# Mutating a minibinder against 6-pyruvoyl tetrahydrobiopterin synthase

The target was 6-pyruvoyl tetrahydrobiopterin synthase from Thermoprotei.

Target sequence: MHIKGCIALEISIGVDGIYFEAMHITHGFLDIDLIPHGHTYRLSVEIYGKPGSEGYILDLRELERIVRSVASNLDRSLIVPKGYTISDEVQTIFRKITICDKGNPTLENMALMIAENIYKLIGRKDIIVRVTLYEGASYFCRVSYP

Starting minibinder: MSEPERFSFRYEKNGVKLEIAYTNEGGRPRLFIRNEKSGKVLEFLVTNEVLAEYFLERAKELRAELRAQ

Predicted starting complex, target first:
Amino acid sequence: MHIKGCIALEISIGVDGIYFEAMHITHGFLDIDLIPHGHTYRLSVEIYGKPGSEGYILDLRELERIVRSVASNLDRSLIVPKGYTISDEVQTIFRKITICDKGNPTLENMALMIAENIYKLIGRKDIIVRVTLYEGASYFCRVSYP
Amino acid sequence: MSEPERFSFRYEKNGVKLEIAYTNEGGRPRLFIRNEKSGKVLEFLVTNEVLAEYFLERAKELRAELRAQ
């Protein structure tokens, strides 16, 4: 990879407005942050790449399917840190439990996990996946993968 | 307004004994789960209507499991 005058145009395409509802258990800055709580999340996904000979980076319908599938897997789940011991009470109440393989399921780690999953599902090495994950009304994380 | 503001019940299956309580006092819905053996209490902040509906339906399912015995 060269960056000395080889980069002339940066183009992305994407899918936006995909929502899911999830709860998470996190270690936070304050004791109140230790109480599991839920948020509405919105996904915005951009793919950076070079258009092919016909002018396409990729099929947006396939991208939408992938992003919706990733969101669906997180929807109505309890997202727990890697290494969290899932207690009988948690297992009884929650039908869907997701382990955050990045560790503490912070907004940053969730966004990274999502970006990596989308990248792997697309299965191409010539692109960059950028995820913007909105948490509630005001907060977001933006991450590029790889 | 047909949704309950609070409920509680005991759940027991396969050696797991829980007290499950839902409250919506002052417009702040919360779910509490107490493990009767350990005394440990988990509290969840139920932050929107979608999650509130999820927990209400989950509670109905668990209560139905008890009656099916």

All structures and changes in binding described here were predicted, not measured.

## Step 1: L42E and F55Y

The starting design was the first baseline. Binder Leu42, on strand 4, only grazed target Val90, while Phe55, on the binder's helix, lay against target Met23, Ile93 and Phe94. In the prediction, L42E with F55Y seemed favorable to binding, and the pair entered the baseline.

Glu42 hydrogen-bonded to target Tyr84 and Ser87. Tyr55 stayed against Met23 and Phe94 and added a hydrogen bond to the backbone of target Arg76. Both mutations probably supplied partners for polar groups beside a hydrophobic patch, though their contributions could not be separated.

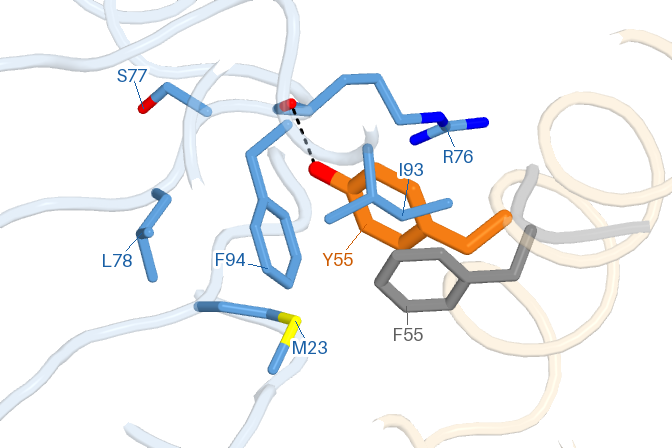
F55Y near target Met23, Arg76, Ile93 and Phe94, with the old side chain gray, the new one orange and target residues blue. Only one of the repeated predictions is pictured each time, with dashes for its possible hydrogen bonds; the text counts only contacts that most of the models share.

## Step 2: Y11M and V46L

Binder Tyr11, on strand 1, rested on target Thr92, and Val46, on strand 4, touched target Met23. The Y11M/V46L variant looked like a worse binder than the baseline in the model and was dropped.

Both new side chains kept the same partners. Elsewhere, binder Lys37 lost a salt bridge to target Glu89 while other residues gained packing, so the contacts gave no clear explanation.

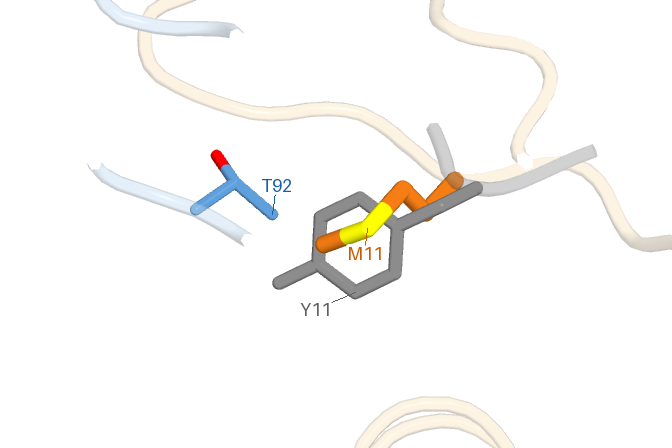
Y11M beside target Thr92, with the old binder laid onto the new pose.

## Step 3: N48S and Y54K

Binder Asn48, in the loop before the helix, hydrogen-bonded to target Thr40, and Tyr54, on the helix, leaned against target Arg76. N48S with Y54K was expected to weaken binding greatly, so the baseline stood.

The variant could not be placed reliably on the target. Serine may have been too short to reach Thr40, and lysine would have brought a positive charge close to Arg76.

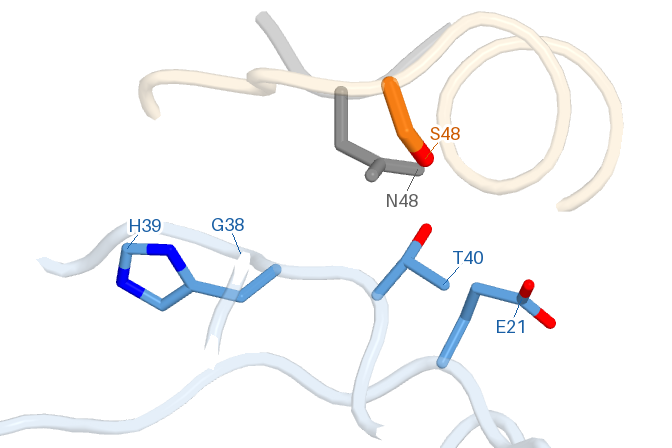
N48S near target Glu21, Gly38, His39 and Thr40.

## Step 4: L45V and R58F

Binder Leu45, on strand 4, brushed target Ile35, Pro36 and His37. Arg58, on the helix, hydrogen-bonded to the backbone of target Thr92 and lay along Ile93 and the like-charged Arg95. When we introduced L45V and R58F, we saw far looser predicted binding and discarded the pair.

No dependable bound structure emerged. Phenylalanine removed a possible charge repulsion, but its rigid ring could not donate arginine's hydrogen bond and may have fitted poorly. A cost from Val45 could not be excluded.

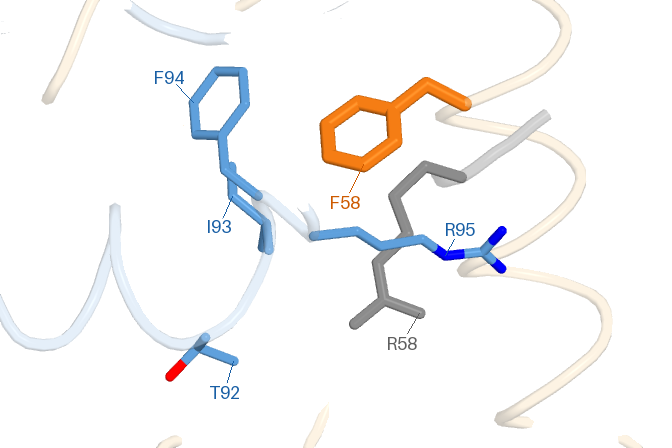
R58F near target Thr92, Ile93, Phe94 and Arg95.

## Step 5: Y54L and Y55F

On the binder's helix, Tyr54 touched target Arg76, while Tyr55 bonded to that residue's backbone and contacted Met23 and Phe94. Placed in the baseline, Y54L with Y55F seemed highly unfavorable to predicted binding and was set aside.

Leu54 still met Arg76. Phe55 touched Met23, Ile93 and Phe94 but lacked the hydroxyl for the backbone bond. Losing that bond, along with a flat ring to lie against the arginine, plausibly outweighed the remaining hydrophobic contact.

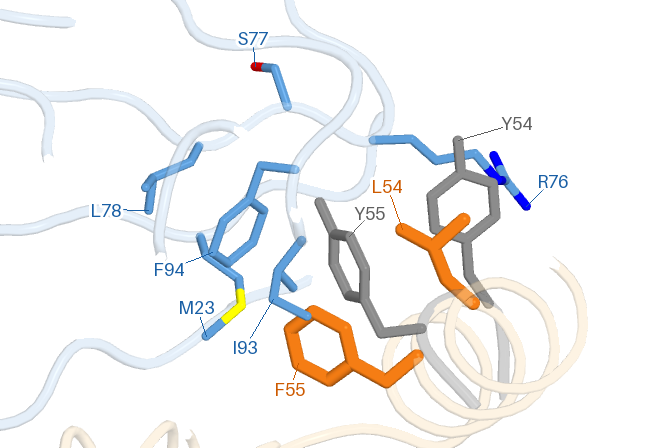
Y55F and Y54L near target Met23, Arg76, Ser77 and Phe94.

## Step 6: V16N and F44L

Binder Val16, on strand 2, touched target Asp88, Glu89 and Thr92. Phe44, on strand 4, nestled among target Met23, Ile25, Pro36, Leu78, Val90 and Phe94. The modelled V16N/F44L variant looked like a much worse binder than the baseline and was not kept.

Asn16 retained only Asp88, and Leu44 no longer reached Ile25, Leu78 or Val90. Binder Glu42 also lost its hydrogen bonds to the target. Leucine was probably too small to fill this hydrophobic pocket.

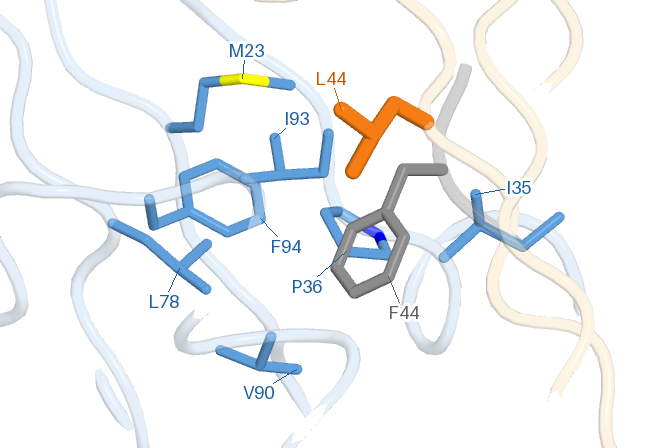
F44L among target Met23, Pro36, Leu78, Val90 and Phe94.

## Step 7: F44Y and L51K

Binder Phe44 occupied the pocket around target Pro36, Val90 and Phe94, and Leu51, on the helix, covered target Glu21, Ala22, Gly38 and Arg76. F44Y with L51K was expected to weaken binding severely, leaving the baseline unchanged.

The prediction settled on no trustworthy arrangement. Either mutation could have forced a polar group into a sheltered site, but lysine's full charge, close to Arg76, seemed the costlier one to bury.

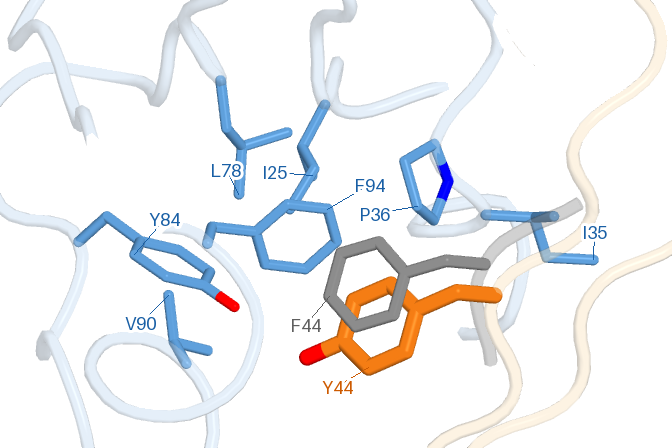
F44Y near target Pro36, Leu78, Tyr84, Val90 and Phe94.

## Step 8: N35H and F44Y

Binder Asn35, on strand 3, touched target Glu89, and Phe44 again filled its hydrophobic pocket. Introducing N35H and F44Y gave tighter predicted binding, and both joined the baseline.

His35 hydrogen-bonded to Glu89 and also lay against target Ser87 and Val90. Tyr44 kept Pro36, Val90 and Phe94 and hydrogen-bonded to target Tyr84. Nearby, binder Lys40 gained a bond to target Thr85, although Tyr11 and Val16 let go of target Thr92.

The pocket apparently accepted a hydroxyl because Tyr84 offered it a partner. This pointed to L51K as the main problem in step 7, unless Tyr44 depended on His35.

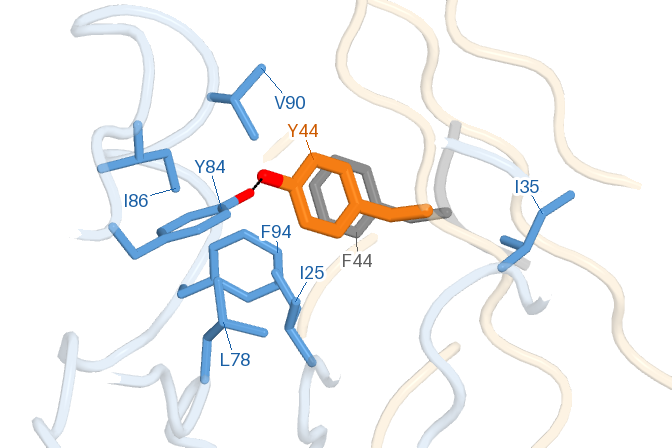
F44Y near target Tyr84, Ile86, Val90 and Phe94.

## Step 9: Y54I and L62F

Along the binder's helix, Tyr54 now contacted target Arg76 and Arg95, and Leu62 touched target Glu89 and Ile93. Y54I with L62F seemed unfavorable to binding in the model and was not carried forward.

Ile54 kept Arg76 but lost Arg95, while Phe62 traded Ile93 for Thr92. Binder Leu45 also lost a backbone hydrogen bond to target Pro36. The broad tyrosine ring may have spanned the arginines better than a compact, branched side chain.

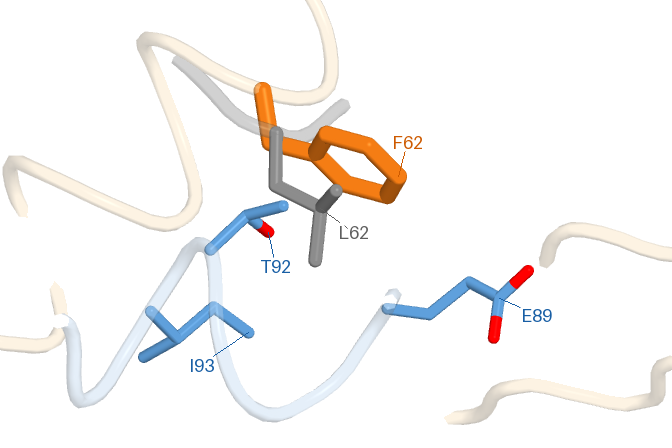
L62F near target Glu89, Thr92 and Ile93.

## Step 10: I33K and K40V

Binder Ile33, on strand 3, sat against target Val90 and Ile93. Lys40, on strand 4, hydrogen-bonded to the backbone and side chain of target Thr85. The I33K/K40V variant looked, by computation, like a far worse binder than the baseline and was dropped.

Its position on the target was uncertain. The pair put a charge at a hydrophobic contact and a nonpolar group at a hydrogen-bonding site, and either mismatch could have been responsible.

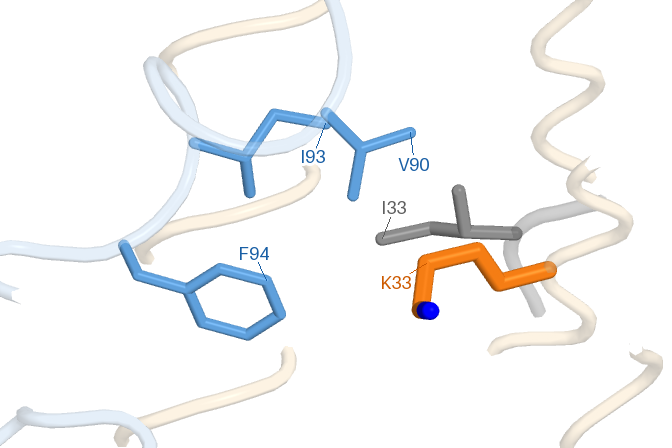
I33K near target Val90, Ile93 and Phe94, with the variant laid onto the earlier design's pose.

## Step 11: E43K and E65K

Binder Glu43, on strand 4, only skimmed target Ile35 and Pro36, and Glu65, late in the helix, had no consistent target contact. E43K with E65K was expected to improve binding, and both became part of the baseline.

The lysines were just as peripheral as the glutamates, so contacts did not explain the gain. The shift toward positive charge might have helped at longer range, but that remained a guess.

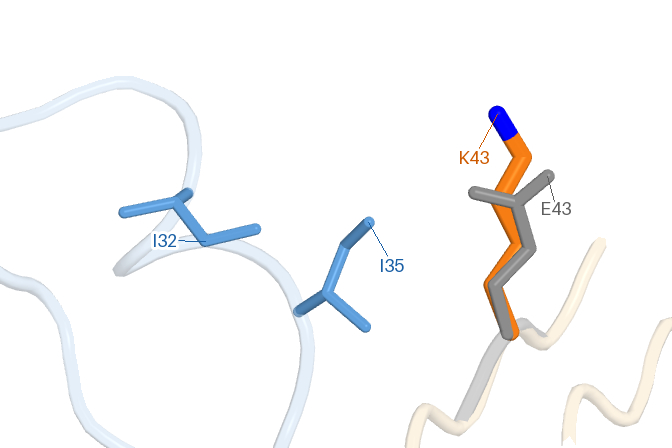
E43K near target Ile32 and Ile35.

## Step 12: V50K and R58I

On the binder's helix, Val50 touched target Glu21, and Arg58 rested against target Ile93. With V50K and R58I introduced, we saw much looser predicted binding and kept the baseline.

Lys50 formed a salt bridge with Glu21, and Ile58 contacted Ile93 and Arg95. Farther away, however, binder Ile33, Lys40 and Glu42 lost contacts with target Val90, Thr85 and Ile86, respectively. The mutations may have shifted the binder's seating, at a cost that an exposed salt bridge could not repay.

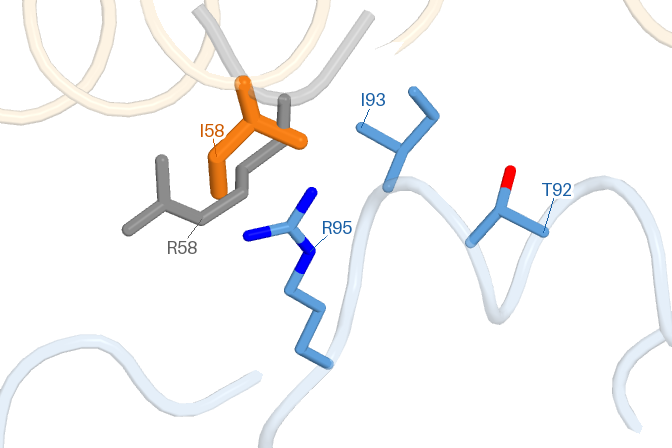
R58I near target Thr92, Ile93 and Arg95.

## Step 13: V50Y and Y55V

Binder Val50 lay against target Glu21. Tyr55 by now contacted target Met23, Arg76, Ile93 and Phe94 and hydrogen-bonded to the backbones of Arg76 and Ser77. V50Y with Y55V seemed strongly unfavorable to predicted binding and was discarded.

Tyr50 gained hydrogen bonds to target Asp75 and Arg76, but Val55 kept only Ile93 and Phe94. The new bonds at the edge probably could not make up for removing a central ring and its backbone bonds.

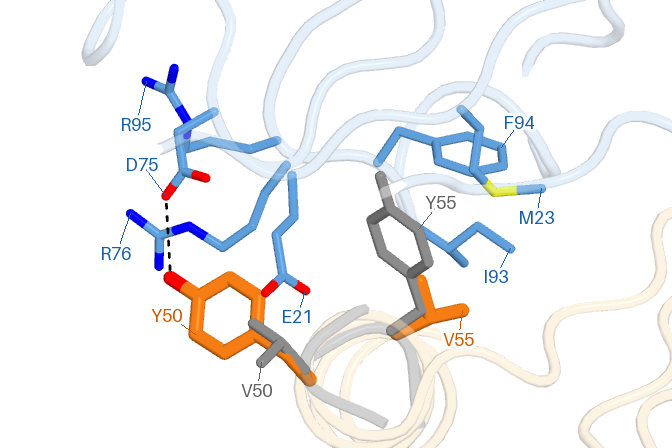
Y55V and V50Y near target Glu21, Met23, Asp75, Arg76 and Phe94.

## Step 14: E42K and K43A

On the binder's strand 4, Glu42 lay against target Ile86 and Ser87, bonding to the serine's backbone and side chain. Lys43 grazed target Ile35 and Pro36. The predicted E42K/K43A variant looked like a worse binder than the baseline and was not retained.

Lys42 instead touched target Tyr84 and bonded to Thr85, while binder Lys40 lost its bond to the Thr85 side chain. Ala43 remained marginal. Lysine cannot accept hydrogen bonds as glutamate does, which probably explained the loss of Ser87.

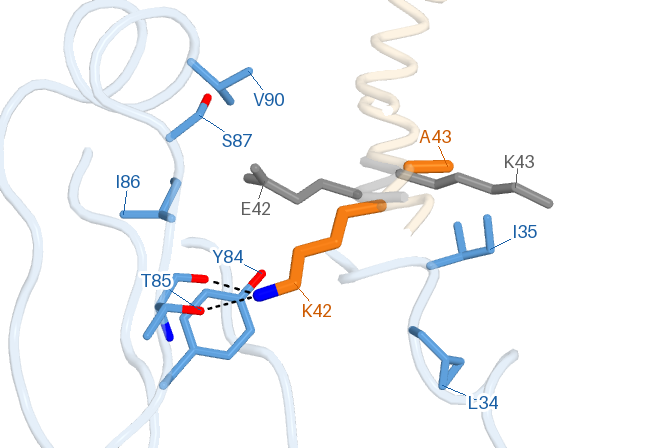
E42K and K43A near target Ile35, Tyr84, Thr85 and Ser87.

## Step 15: E42Q and Y55F

Binder Glu42 hydrogen-bonded to target Ser87, and Tyr55 to the backbones of target Arg76 and Ser77. E42Q with Y55F was expected to weaken binding, so the baseline stayed.

Gln42 left Ser87 for the backbone of target Thr85. Phe55 preserved the ring's packing but lost the hydrogen bonds. Because both mutations roughly conserved shape, the result suggested that the carboxylate, the hydroxyl or both mattered.

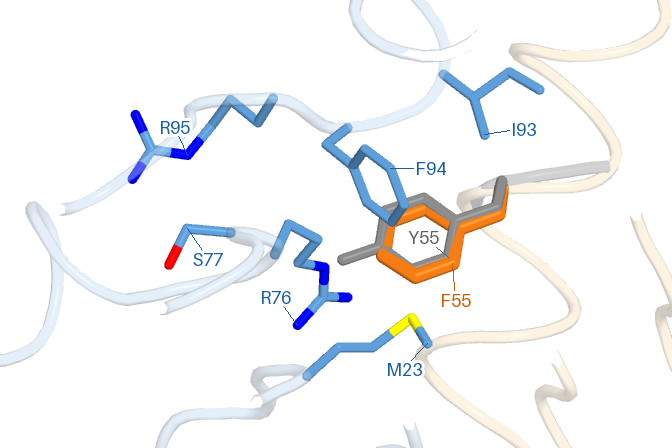
Y55F near target Met23, Arg76, Ser77, Ile93 and Phe94.

## Step 16: N48D and L66M

Binder Asn48, in the loop, hydrogen-bonded to target Thr40, and Leu66, near the helix's end, lightly touched target Glu89. Introducing N48D and L66M gave looser predicted binding, and neither was kept.

Asp48 retained the bond and Met66 met Glu89 more fully, so no lost contact accounted for the result. Aspartate's charge may have been unwelcome near target Glu21.

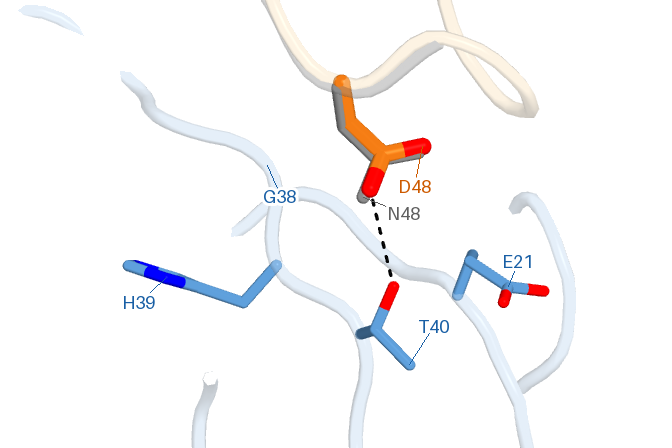
N48D near target Glu21, Gly38, His39 and Thr40.

## Step 17: I33Q and L51Q

Binder Ile33, on strand 3, contacted target Val90 and Ile93, while Leu51, on the helix, covered target Glu21, Ala22, Met23, Gly38 and Arg76. In the model, I33Q with L51Q seemed very unfavorable to binding and was dropped.

No reliable complex was found. Together with the lysine variants in steps 7 and 10, this suggested that even uncharged polar groups were costly at one or both of these hydrophobic sites.

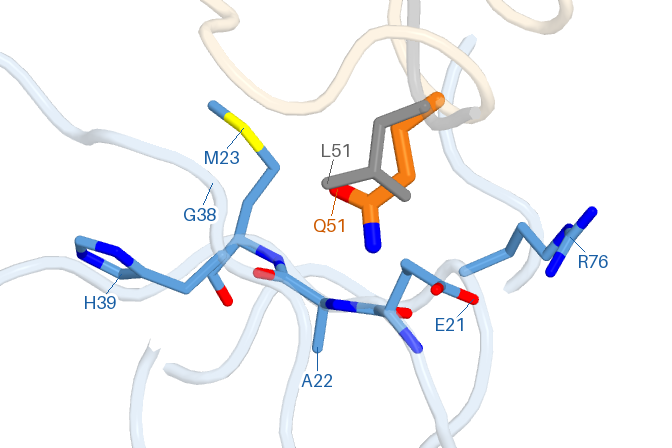
L51Q near target Glu21, Ala22, Met23, Gly38 and Arg76, with the variant laid onto the earlier design's pose.

## The final design

The best design was the baseline from step 11, carrying N35H, L42E, E43K, F44Y, F55Y and E65K. It was predicted to bind far better than the starting design, and its interface was modelled with confidence.

Final sequence: MSEPERFSFRYEKNGVKLEIAYTNEGGRPRLFIRHEKSGKVEKYLVTNEVLAEYYLERAKELRAKLRAQ

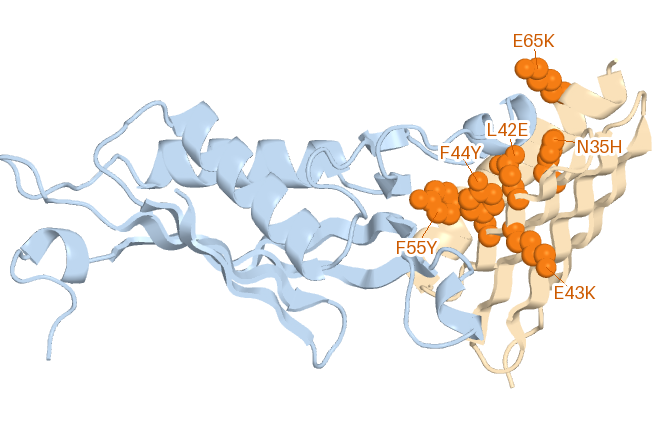
The whole final complex, with the target pale blue, the binder pale orange and side chains that differ from the start as orange spheres.

## What this target wants from a binder

Because mutations came in pairs, preferences at single positions were inferences. The predictions favored a hydrophobic center against target Met23, Val90, Ile93 and Phe94, supplied by binder Ile33, Leu51, Tyr44 and Tyr55. The tyrosines combined bulk with hydrogen bonding, Tyr44 to target Tyr84 and Tyr55 to the backbones of target Arg76 and Ser77.

Around that center, the predictions favored specific polar partners: binder Glu42 for target Ser87, His35 for Glu89, Lys40 for Thr85 and neutral Asn48 for Thr40. On the binder's helix, Val50, Tyr54, Arg58 and Leu62 were best left in place. Lysines at 43 and 65 were favored as a pair, without a clear structural reason.

The changes to avoid, by these predictions, were polar side chains at binder positions 33 and 51, smaller ones at 44, 54 and 55, and loss of the Glu42 carboxylate or Tyr55 hydroxyl. New bonds at the rim did not compensate when established contacts were lost.